Biochemist: The target is an NHL repeat-containing protein from Rotaria sp. Silwood1: MSDAVYVADTWNNRIQKWSKNAQEGITVAGSSNGSYGYDAALLNNPVDIFVDTETGVLYIADTYNRRIQRWLPGALKGDTIVGGFDNDNPNTQMMIPVALTFDSEGNLFVTDINNHRVQKFALIDNTTCSSTSTGTLNILF

The starting binder is a nanobody: QVQLVESGGGLVQPGRSLRLSCAASGYTISGDQAAWYRQAPGKQRELVASINFLGQTYYADSVKGRFTISRDNGKNTVYLQMNSLKPEDTAVYYCNVGLLNYWGQGTQVTVSS

A model of the two together, with the target as the first chain:
């Protein structure tokens, strides 16, 4: 993997990639002009990302859209892997994700500020498969 | 304690206009994102319009060109101007503010001849 840096450009509703020695970033998720939106090609106040350094896949806390989005390298839109306004899972409905990470086994952990907890999701992870949460671990602060 | 109070709903004929207001107390809305949602009987709550702290706006396709969201920071109030109302706009309209997900109790809009 190159030494690229990925930044959640929250107020411009996009994720930018800065390659080593780059003079400007490249928009890799969301809109380059900073527009926000609710569809799969746009982000709304994204505050955290995780990059799978082996595959280049992005995982984004798309906070005001109440979802975690996954973006494959070069994709023009993402997939919602957790949450969203129209999901019917009671553990993720109306979730407000503000942080995410993965453990060494590939489990996704999401900080959900609306429910004051960290949720754990098991993902079947490979570079070409879409996956969704299969479990939740609730830790109240 | 934060309160959001919606007002301005009512019964109107198709083609008429209404202006909804969402007055906030205990929370300053100018630094956050505000939105209007609606819920018709038997349906999921859906986003209608939003305005962020920079003043950028978003509208659902079903209301574009007919509805306008605005904010008066001096009155700590968010508005929804609804023009050219249709029967399918009949719903309870809810104000939603902020990262901390504050909601009002809703105001009924009924569009019927």
């Amino acid at each position: 993997m190159s030494d690229a840096v990925y930044v959640a450009d929250t107020w411009n509703n996009r994720i930018q990639k800065w390659s080593k020695n780059a003079q400007e970033g490249i928009t890799v998720a969301g809109s380059s002009n900073g527009s926000y939106g609710y569809d799969a090609a746009l982000l709304n106040n994204p505050v955290d990302i995780f990059v799978d350094t082996e595959t280049g896949v992005l995982y984004i806390a798309d906070t005001y859209n109440r979802r975690i989005q996954r973006w494959l390298p070069g994709a023009l839109k993402g997939d919602t892997i957790v949450g969203g306004f129209d999901n019917d899972n009671p553990n993720t409905q109306m979730m407000i994700p503000v942080a995410l990470t993965f453990d060494s086994e590939g489990n996704l952990f999401v900080t959900d500020i609306n429910n004051h907890r960290v949720q754990k999701f098991a993902l079947i992870d490979n570079t070409t498969c879409s996956s969704t949460s299969t479990g939740t671990l609730n830790i109240l602060f | 304690q934060v309160q959001l109070v919606e007002s301005g709903g009512g019964l109107v004929q198709p083609g008429r206009s209404l202006r909804l207001s969402c007055a906030a107390s205990g929370y300053t809305i100018s630094g956050d994102q505000a939105a209007w949602y609606r819920q018709a009987p038997g349906k999921q709550r859906e986003l209608v319009a939003s305005i962020n702290f920079l003043g950028q706006t978003y509208y659902a396709d079903s209301v574009k060109g007919r509805f306008t969201i605005s904010r008066d920071n001096g009155k700590n109030t968010v508005y929804l101007q609804m023009n050219s109302l249709k029967p399918e706009d009949t719903a309870v309209y809810y104000c939603n503010v902020g990262l901390l997900n504050y909601w009002g109790q809703g105001t009924q809009v009924t569009v019927s001849s």

What is the site like?

Structural biologist: The target offers aromatic rings (Trp11, Tyr36, Tyr38, Tyr64, Phe85), hydrophobic Met94 and Ile96, and polar groups including Asn44, Asn114 and positively charged Arg66. Numbering runs sequentially along each chain rather than following an antibody scheme. All structures and outcomes here are computed predictions, untested by experiment.

Biochemist: What do Gln33→Thr in the binder's CDR1 and Phe53→Val in CDR2 do?

Structural biologist: The pair is predicted to be deleterious. Neither this design nor the starting one has a reliable placement on the target, so contacts cannot explain why.

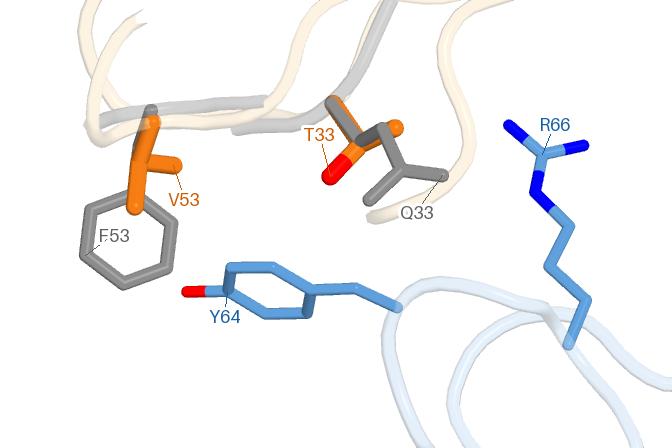
Gln33→Thr and Phe53→Val with target Tyr64 and Arg66, the old binder laid onto the new pose; old side chains are gray, new ones orange and target residues blue. In every panel, a dashed line is a polar contact in that particular model; the text counts only contacts that most of the models share.

Biochemist: And Asn101→Leu, in CDR3?

Structural biologist: It comes out behind the starting design in the prediction. An amide gives way to a hydrocarbon, but the binding position remains uncertain.

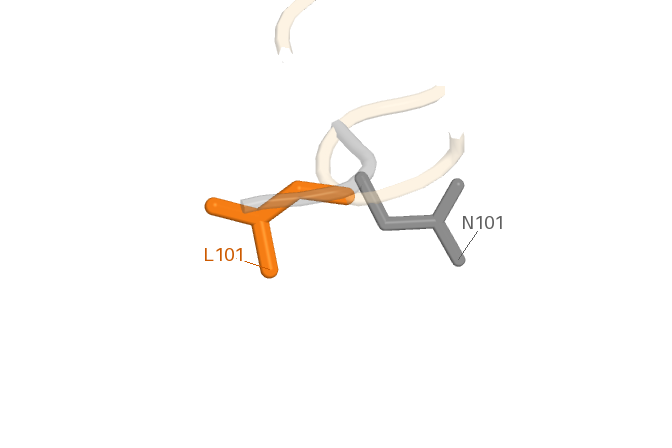
Asn101→Leu, the old binder laid onto the new pose, with no target residue near enough to draw.

Biochemist: What about Ile51→Leu with Thr57→Val, in CDR2?

Structural biologist: That design is predicted to bind more weakly. There are again no trustworthy contacts to interpret, and the starting sequence stays.

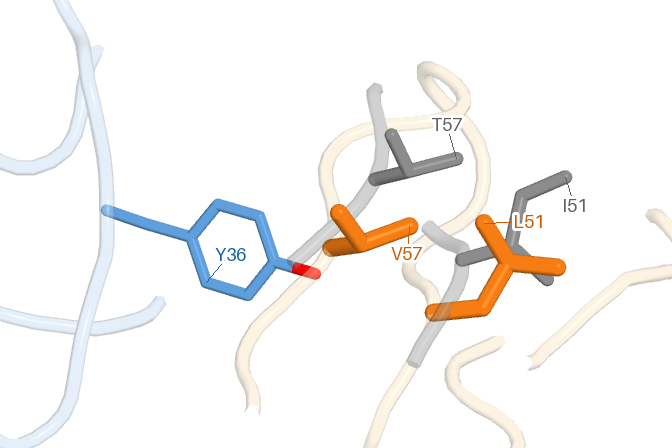
Ile51→Leu and Thr57→Val with target Tyr36.

Biochemist: How does Asn96→Glu in CDR3 fare?

Structural biologist: It is predicted to be beneficial, giving the best design so far. The binder now takes a defined position, with Glu96 forming a salt bridge to target Arg66. Pairing opposite charges plausibly provides an anchor that neutral asparagine cannot.

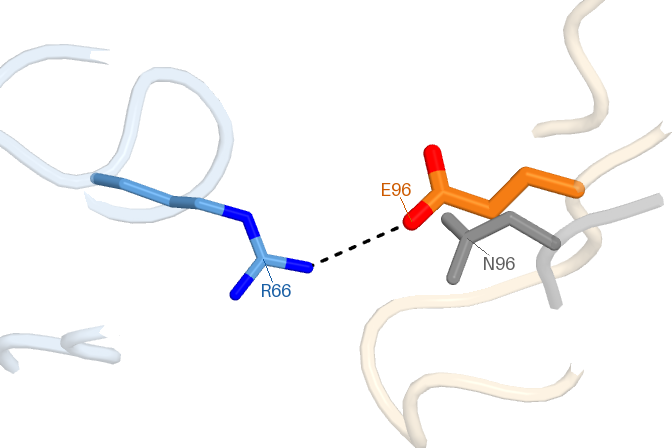
Asn96→Glu with target Arg66.

Biochemist: Keeping Glu96, what do Gly98→Pro and Leu99→Lys do in CDR3?

Structural biologist: Together they are predicted to be deleterious and are dropped. Beforehand, Gly98 has no steady contact, while Leu99 rests against target Thr63, Tyr64 and Ile96. Afterwards the placement is uncertain. The pair restricts the backbone and adds a charge, and those effects cannot be separated here.

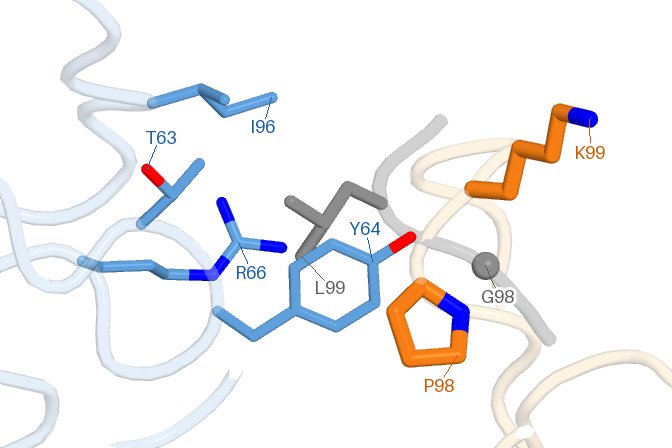
Gly98→Pro and Leu99→Lys laid onto the earlier pose, with target Thr63, Tyr64, Arg66 and Ile96.

Biochemist: And Gln56→Asn, in CDR2?

Structural biologist: The prediction puts it behind the best design so far. Gln56 lies against target Tyr36 and shares a backbone hydrogen bond with it, whereas the Asn56 design has no dependable pose. The same amide on a shorter arm may not preserve that packing.

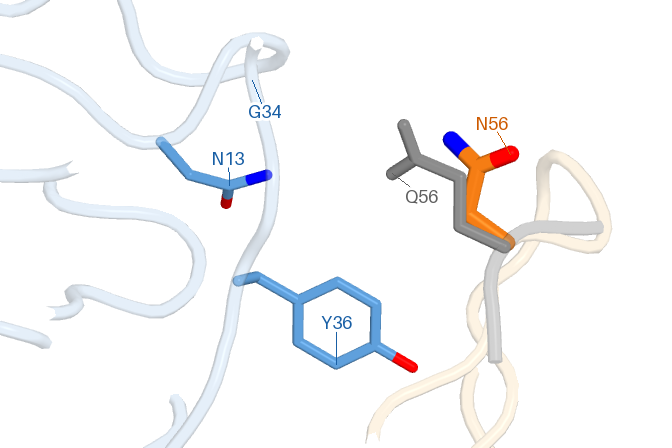
Gln56→Asn with target Asn13, Gly34 and Tyr36.

Biochemist: What happens with Asp32→Asn in CDR1 plus Glu96→Asp?

Structural biologist: Binding is predicted to be far weaker. Asp32 hydrogen-bonds to target Tyr64 and Glu96 pairs with target Arg66, but the mutated binder cannot be placed reliably. Aspartate may be too short for the salt bridge, though losing the charge at binder position 32 could also matter.

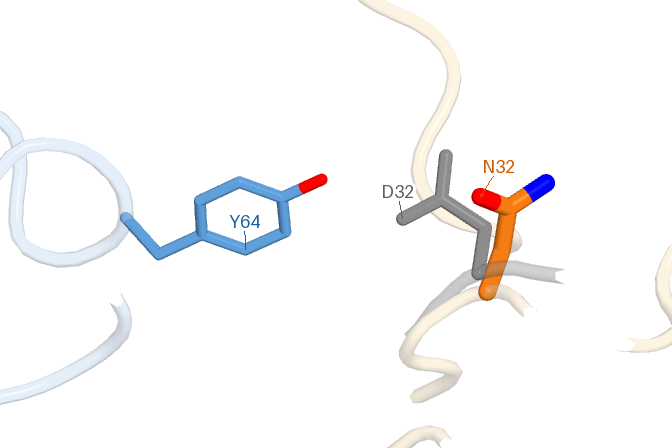
Asp32→Asn laid onto the earlier pose, with target Tyr64.

Biochemist: How about Phe53→Tyr and Thr57→Phe, in CDR2?

Structural biologist: They are predicted to be strongly deleterious. Phe53 sits against target Trp11 and Thr57 grazes target Tyr36; with the mutations, no clear pose emerges. Either the added hydroxyl or the bulky new ring might fit poorly.

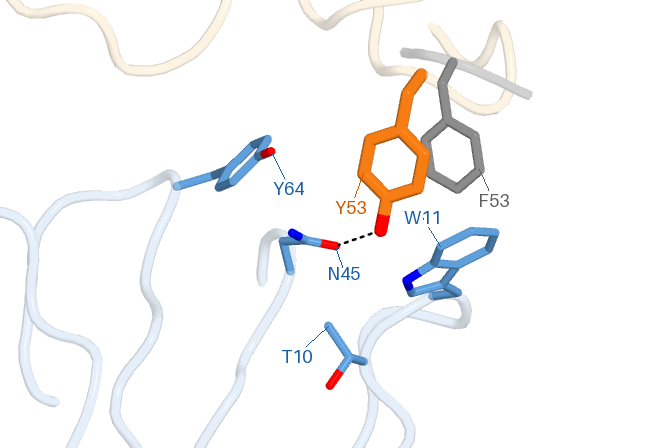
Phe53→Tyr with target Thr10, Trp11, Asn45 and Tyr64.

Biochemist: And Glu96→Asp with Asn101→Leu?

Structural biologist: This design comes out behind in the prediction. Both original residues engage target Arg66, Glu96 through its salt bridge and Asn101 through a hydrogen bond, and Asn101 also bonds to target Asn114. Shortening one and making the other nonpolar probably undermines this network, and the pose becomes uncertain.

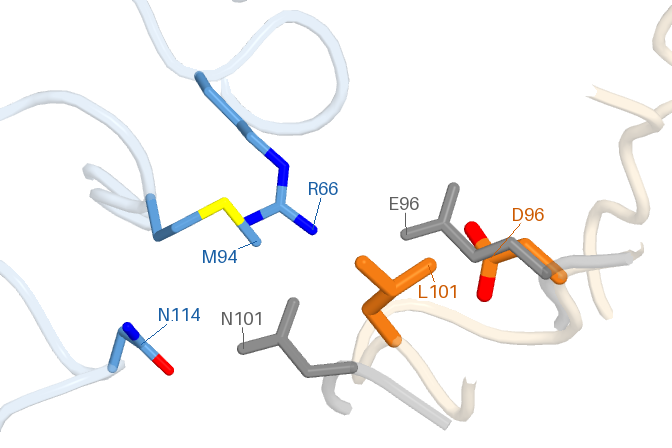
Glu96→Asp and Asn101→Leu laid onto the earlier pose, with target Arg66, Met94 and Asn114.

Biochemist: What about Ala34→Val in CDR1 together with Gly98→Pro?

Structural biologist: The design is predicted to bind more tightly, and both mutations are carried forward. Unlike glycine, Pro98 packs against target Tyr64, while binder residue 34 has no steady contact in either form. Binder Gln33 gains packing with target Tyr36, although Asp32 loses its hydrogen bond to target Tyr64 and Leu99 leaves target Ile96. Proline may steady the loop, and valine may act within the binder, but neither can take sole credit.

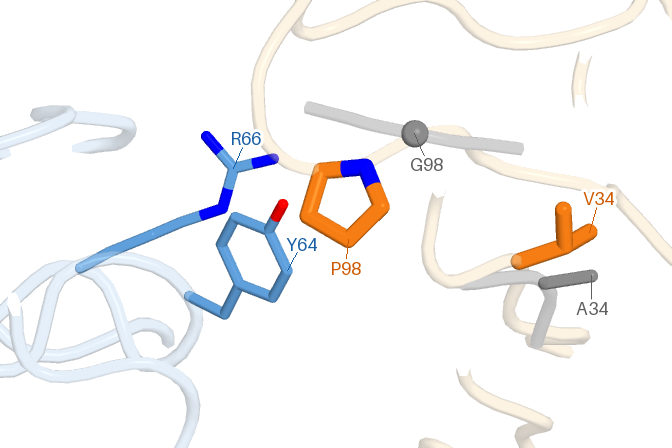
Ala34→Val and Gly98→Pro with target Tyr64 and Arg66.

Biochemist: From there, what do Asn52→Ile in CDR2 and Pro98→Phe do?

Structural biologist: They are predicted to be deleterious. Ile52 meets target Tyr36 as asparagine does, and Phe98 keeps target Tyr64 while also reaching target Arg66 and Ile96. However, binder Gln33 loses its packing with target Tyr36, and binder Asn101 its hydrogen bond to target Arg66. The new contacts may come at the expense of more useful ones.

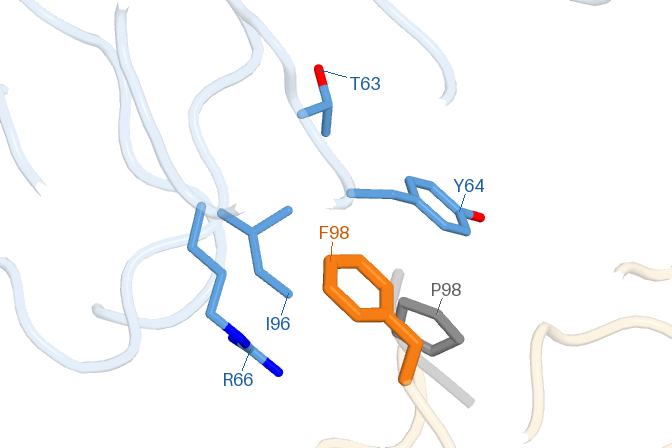
Pro98→Phe with target Thr63, Tyr64, Arg66 and Ile96.

Biochemist: And Gln33→Phe on its own?

Structural biologist: It falls far behind the best design so far in the prediction. Gln33 packs against target Tyr36 and Tyr64 and hydrogen-bonds to target Tyr38 and Asn44. Phenylalanine is bulkier and cannot make those bonds, which may explain why the binder no longer settles into a clear position.

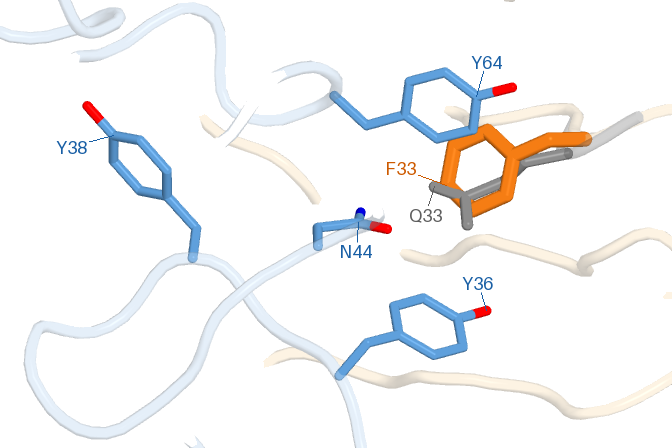
Gln33→Phe with target Tyr36, Tyr38, Asn44 and Tyr64.

Biochemist: How does Gln33→Leu with Pro98→Met fare?

Structural biologist: Predicted binding is much weaker, with no reliable pose. Leucine is nearer glutamine's size but also lacks the amide that bonds to target Tyr38 and Asn44. Methionine replaces the rigid ring lying against target Tyr64, so either mutation could contribute.

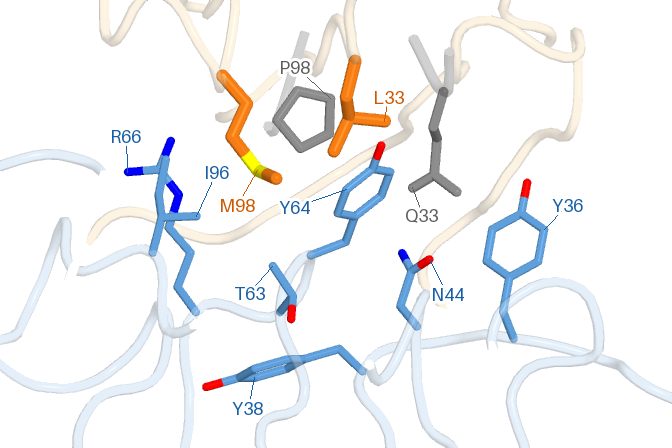
Gln33→Leu and Pro98→Met with target residues including Tyr36, Tyr38, Asn44 and Tyr64.

Biochemist: What about Gln33→Tyr with Ser50→Thr in CDR2?

Structural biologist: That pair is predicted to be strongly deleterious. Ser50 hydrogen-bonds to target Tyr36 and Tyr38, both of which Gln33 also contacts, and the mutated binder has no settled placement. Both replacements carry hydroxyls, so polarity alone seems insufficient; size and geometry probably matter too.

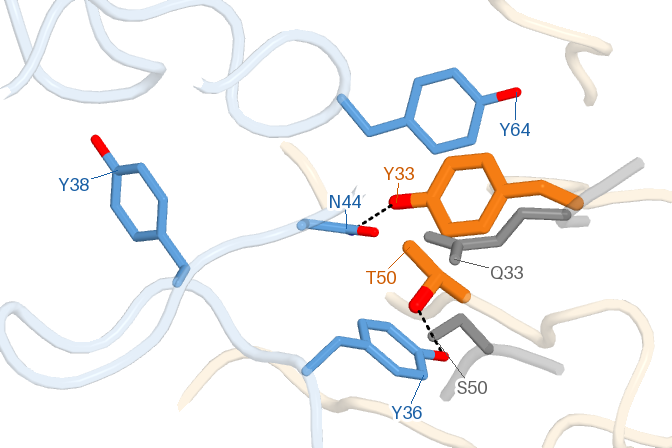
Gln33→Tyr and Ser50→Thr with target Tyr36, Tyr38, Asn44 and Tyr64.

Biochemist: And Asn52→His with Phe53→Ser?

Structural biologist: The design is predicted to bind more weakly. His52 maintains packing with target Tyr36, but Ser53 gives up phenylalanine's contact with target Trp11. Binder Leu54 now meets that tryptophan, while Gln56 loses its backbone hydrogen bond with target Tyr36. The leucine contact apparently does not make up for the losses.

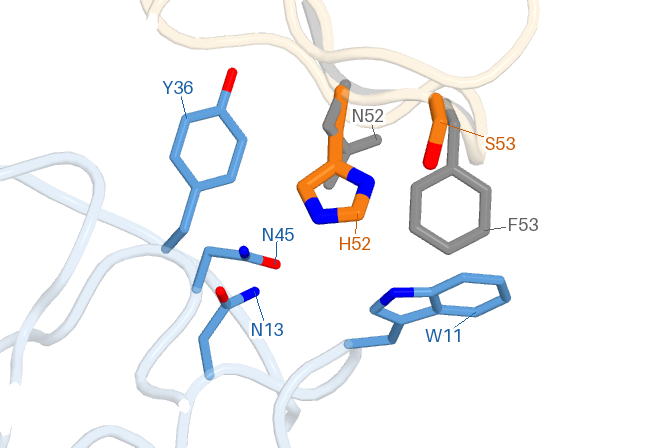
Asn52→His and Phe53→Ser with target Trp11, Asn13, Tyr36 and Asn45.

Biochemist: What do Leu99→Lys and Leu100→Tyr do in CDR3?

Structural biologist: They come out far ahead in the prediction, giving the best design so far. Lys99 lies against target Tyr64 as leucine does, Tyr100 brushes target Ile96 and Asn114 where Leu100 has no steady contact, and binder Ser50 gains packing with target Tyr38. These modest changes do not fully explain so large a gain. Notice that Pro98 and Lys99, unfavorable as a pair earlier, now appear alongside Val34 and Tyr100, which suggests that context matters.

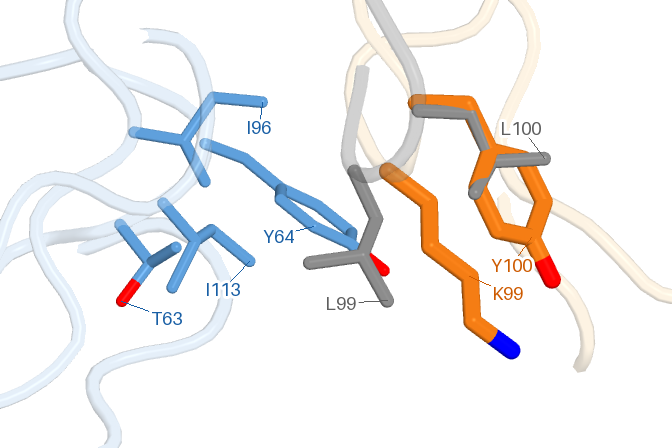
Leu99→Lys and Leu100→Tyr with target Thr63, Tyr64, Ile96 and Ile113.

Biochemist: With those kept, what about Ser50→Gly?

Structural biologist: It is predicted to be strongly deleterious. Ser50 hydrogen-bonds to target Tyr36 and Tyr38, makes a backbone hydrogen bond with the former and packs against the latter. With glycine the pose is uncertain, probably because the hydroxyl is gone and the backbone is more flexible.

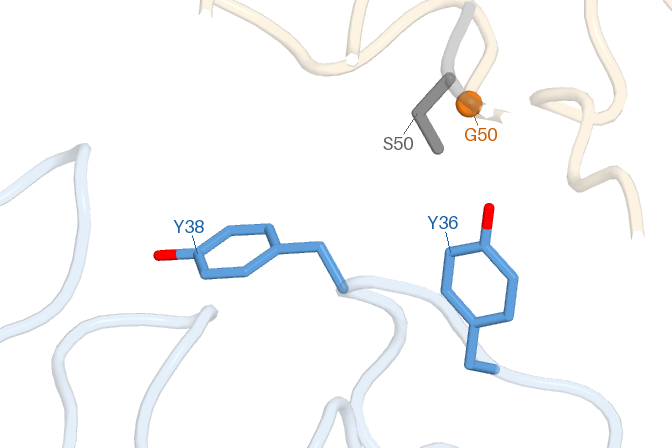
Ser50→Gly with target Tyr36 and Tyr38.

Biochemist: And Ile51→Arg with Tyr58→Glu, in CDR2?

Structural biologist: The prediction places that design far behind. Ile51 only skims target Tyr36, whereas Tyr58 lies across target Tyr36, Gly37 and Tyr38. With both positions charged, no dependable pose remains. Losing the aromatic surface is a plausible cause, though arginine may also disturb the binder itself.

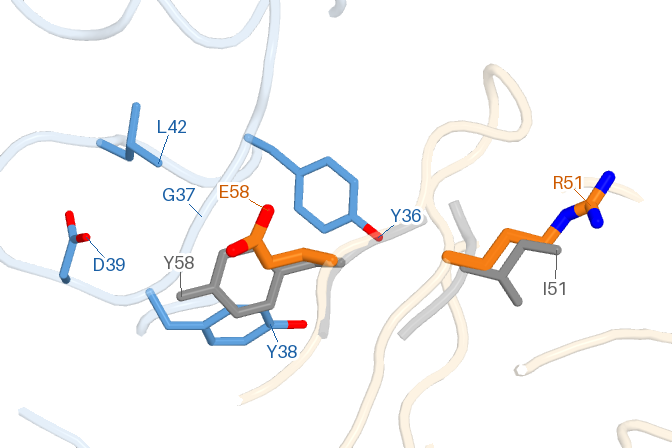
Ile51→Arg and Tyr58→Glu laid onto the earlier pose, with target Tyr36, Gly37, Tyr38, Asp39 and Leu42.

Biochemist: Which design is best overall?

Structural biologist: The one carrying Ala34→Val, Asn96→Glu, Gly98→Pro, Leu99→Lys and Leu100→Tyr. It comes out far ahead of the start in the prediction, with moderate confidence in its interface. Its sequence is: QVQLVESGGGLVQPGRSLRLSCAASGYTISGDQVAWYRQAPGKQRELVASINFLGQTYYADSVKGRFTISRDNGKNTVYLQMNSLKPEDTAVYYCEVPKYNYWGQGTQVTVSS

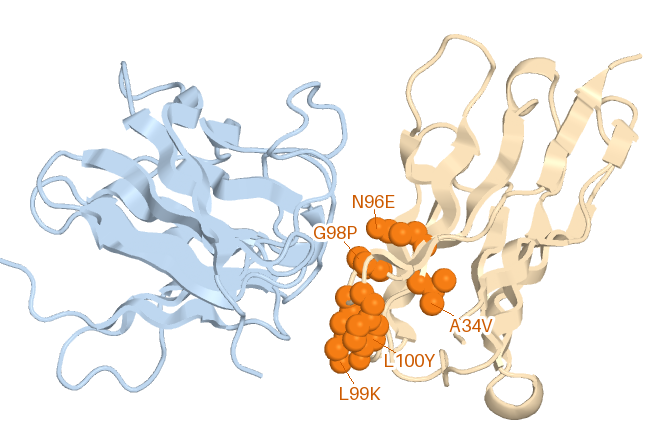
The whole final complex, with the target pale blue, the binder pale orange and side chains that differ from the start as orange spheres.

Biochemist: So what does this target want from a binder?

Structural biologist: The predictions favor a close, partly polar fit around target Tyr36 and Tyr38. The binder supplies hydrogen bonds from the amide of Gln33 and the small hydroxyl side chain of Ser50, with packing from Asn52, Gln56 and aromatic Tyr58. At target Arg66, they favor the charge, and probably the reach, of binder Glu96, supported by the amide of Asn101.

Against target Tyr64 they favor binder Pro98 and Lys99 in the company of Val34 and Tyr100, though none of these is assessed alone. Binder Phe53 provides a ring for target Trp11. The binder's framework also takes part, with Tyr37 on target Phe85, Leu47 on target Tyr38 and Trp103 on target Phe85 and Met94, but no mutation probes those positions.

The predictions argue against phenylalanine at binder position 33, glycine at 50, asparagine at 56 and leucine at 101. With less certainty, since these changes come in pairs, they also disfavor the other replacements tried at 33 and 53, a shorter acid at 96, large side chains at 98, and charges at 51 and 58.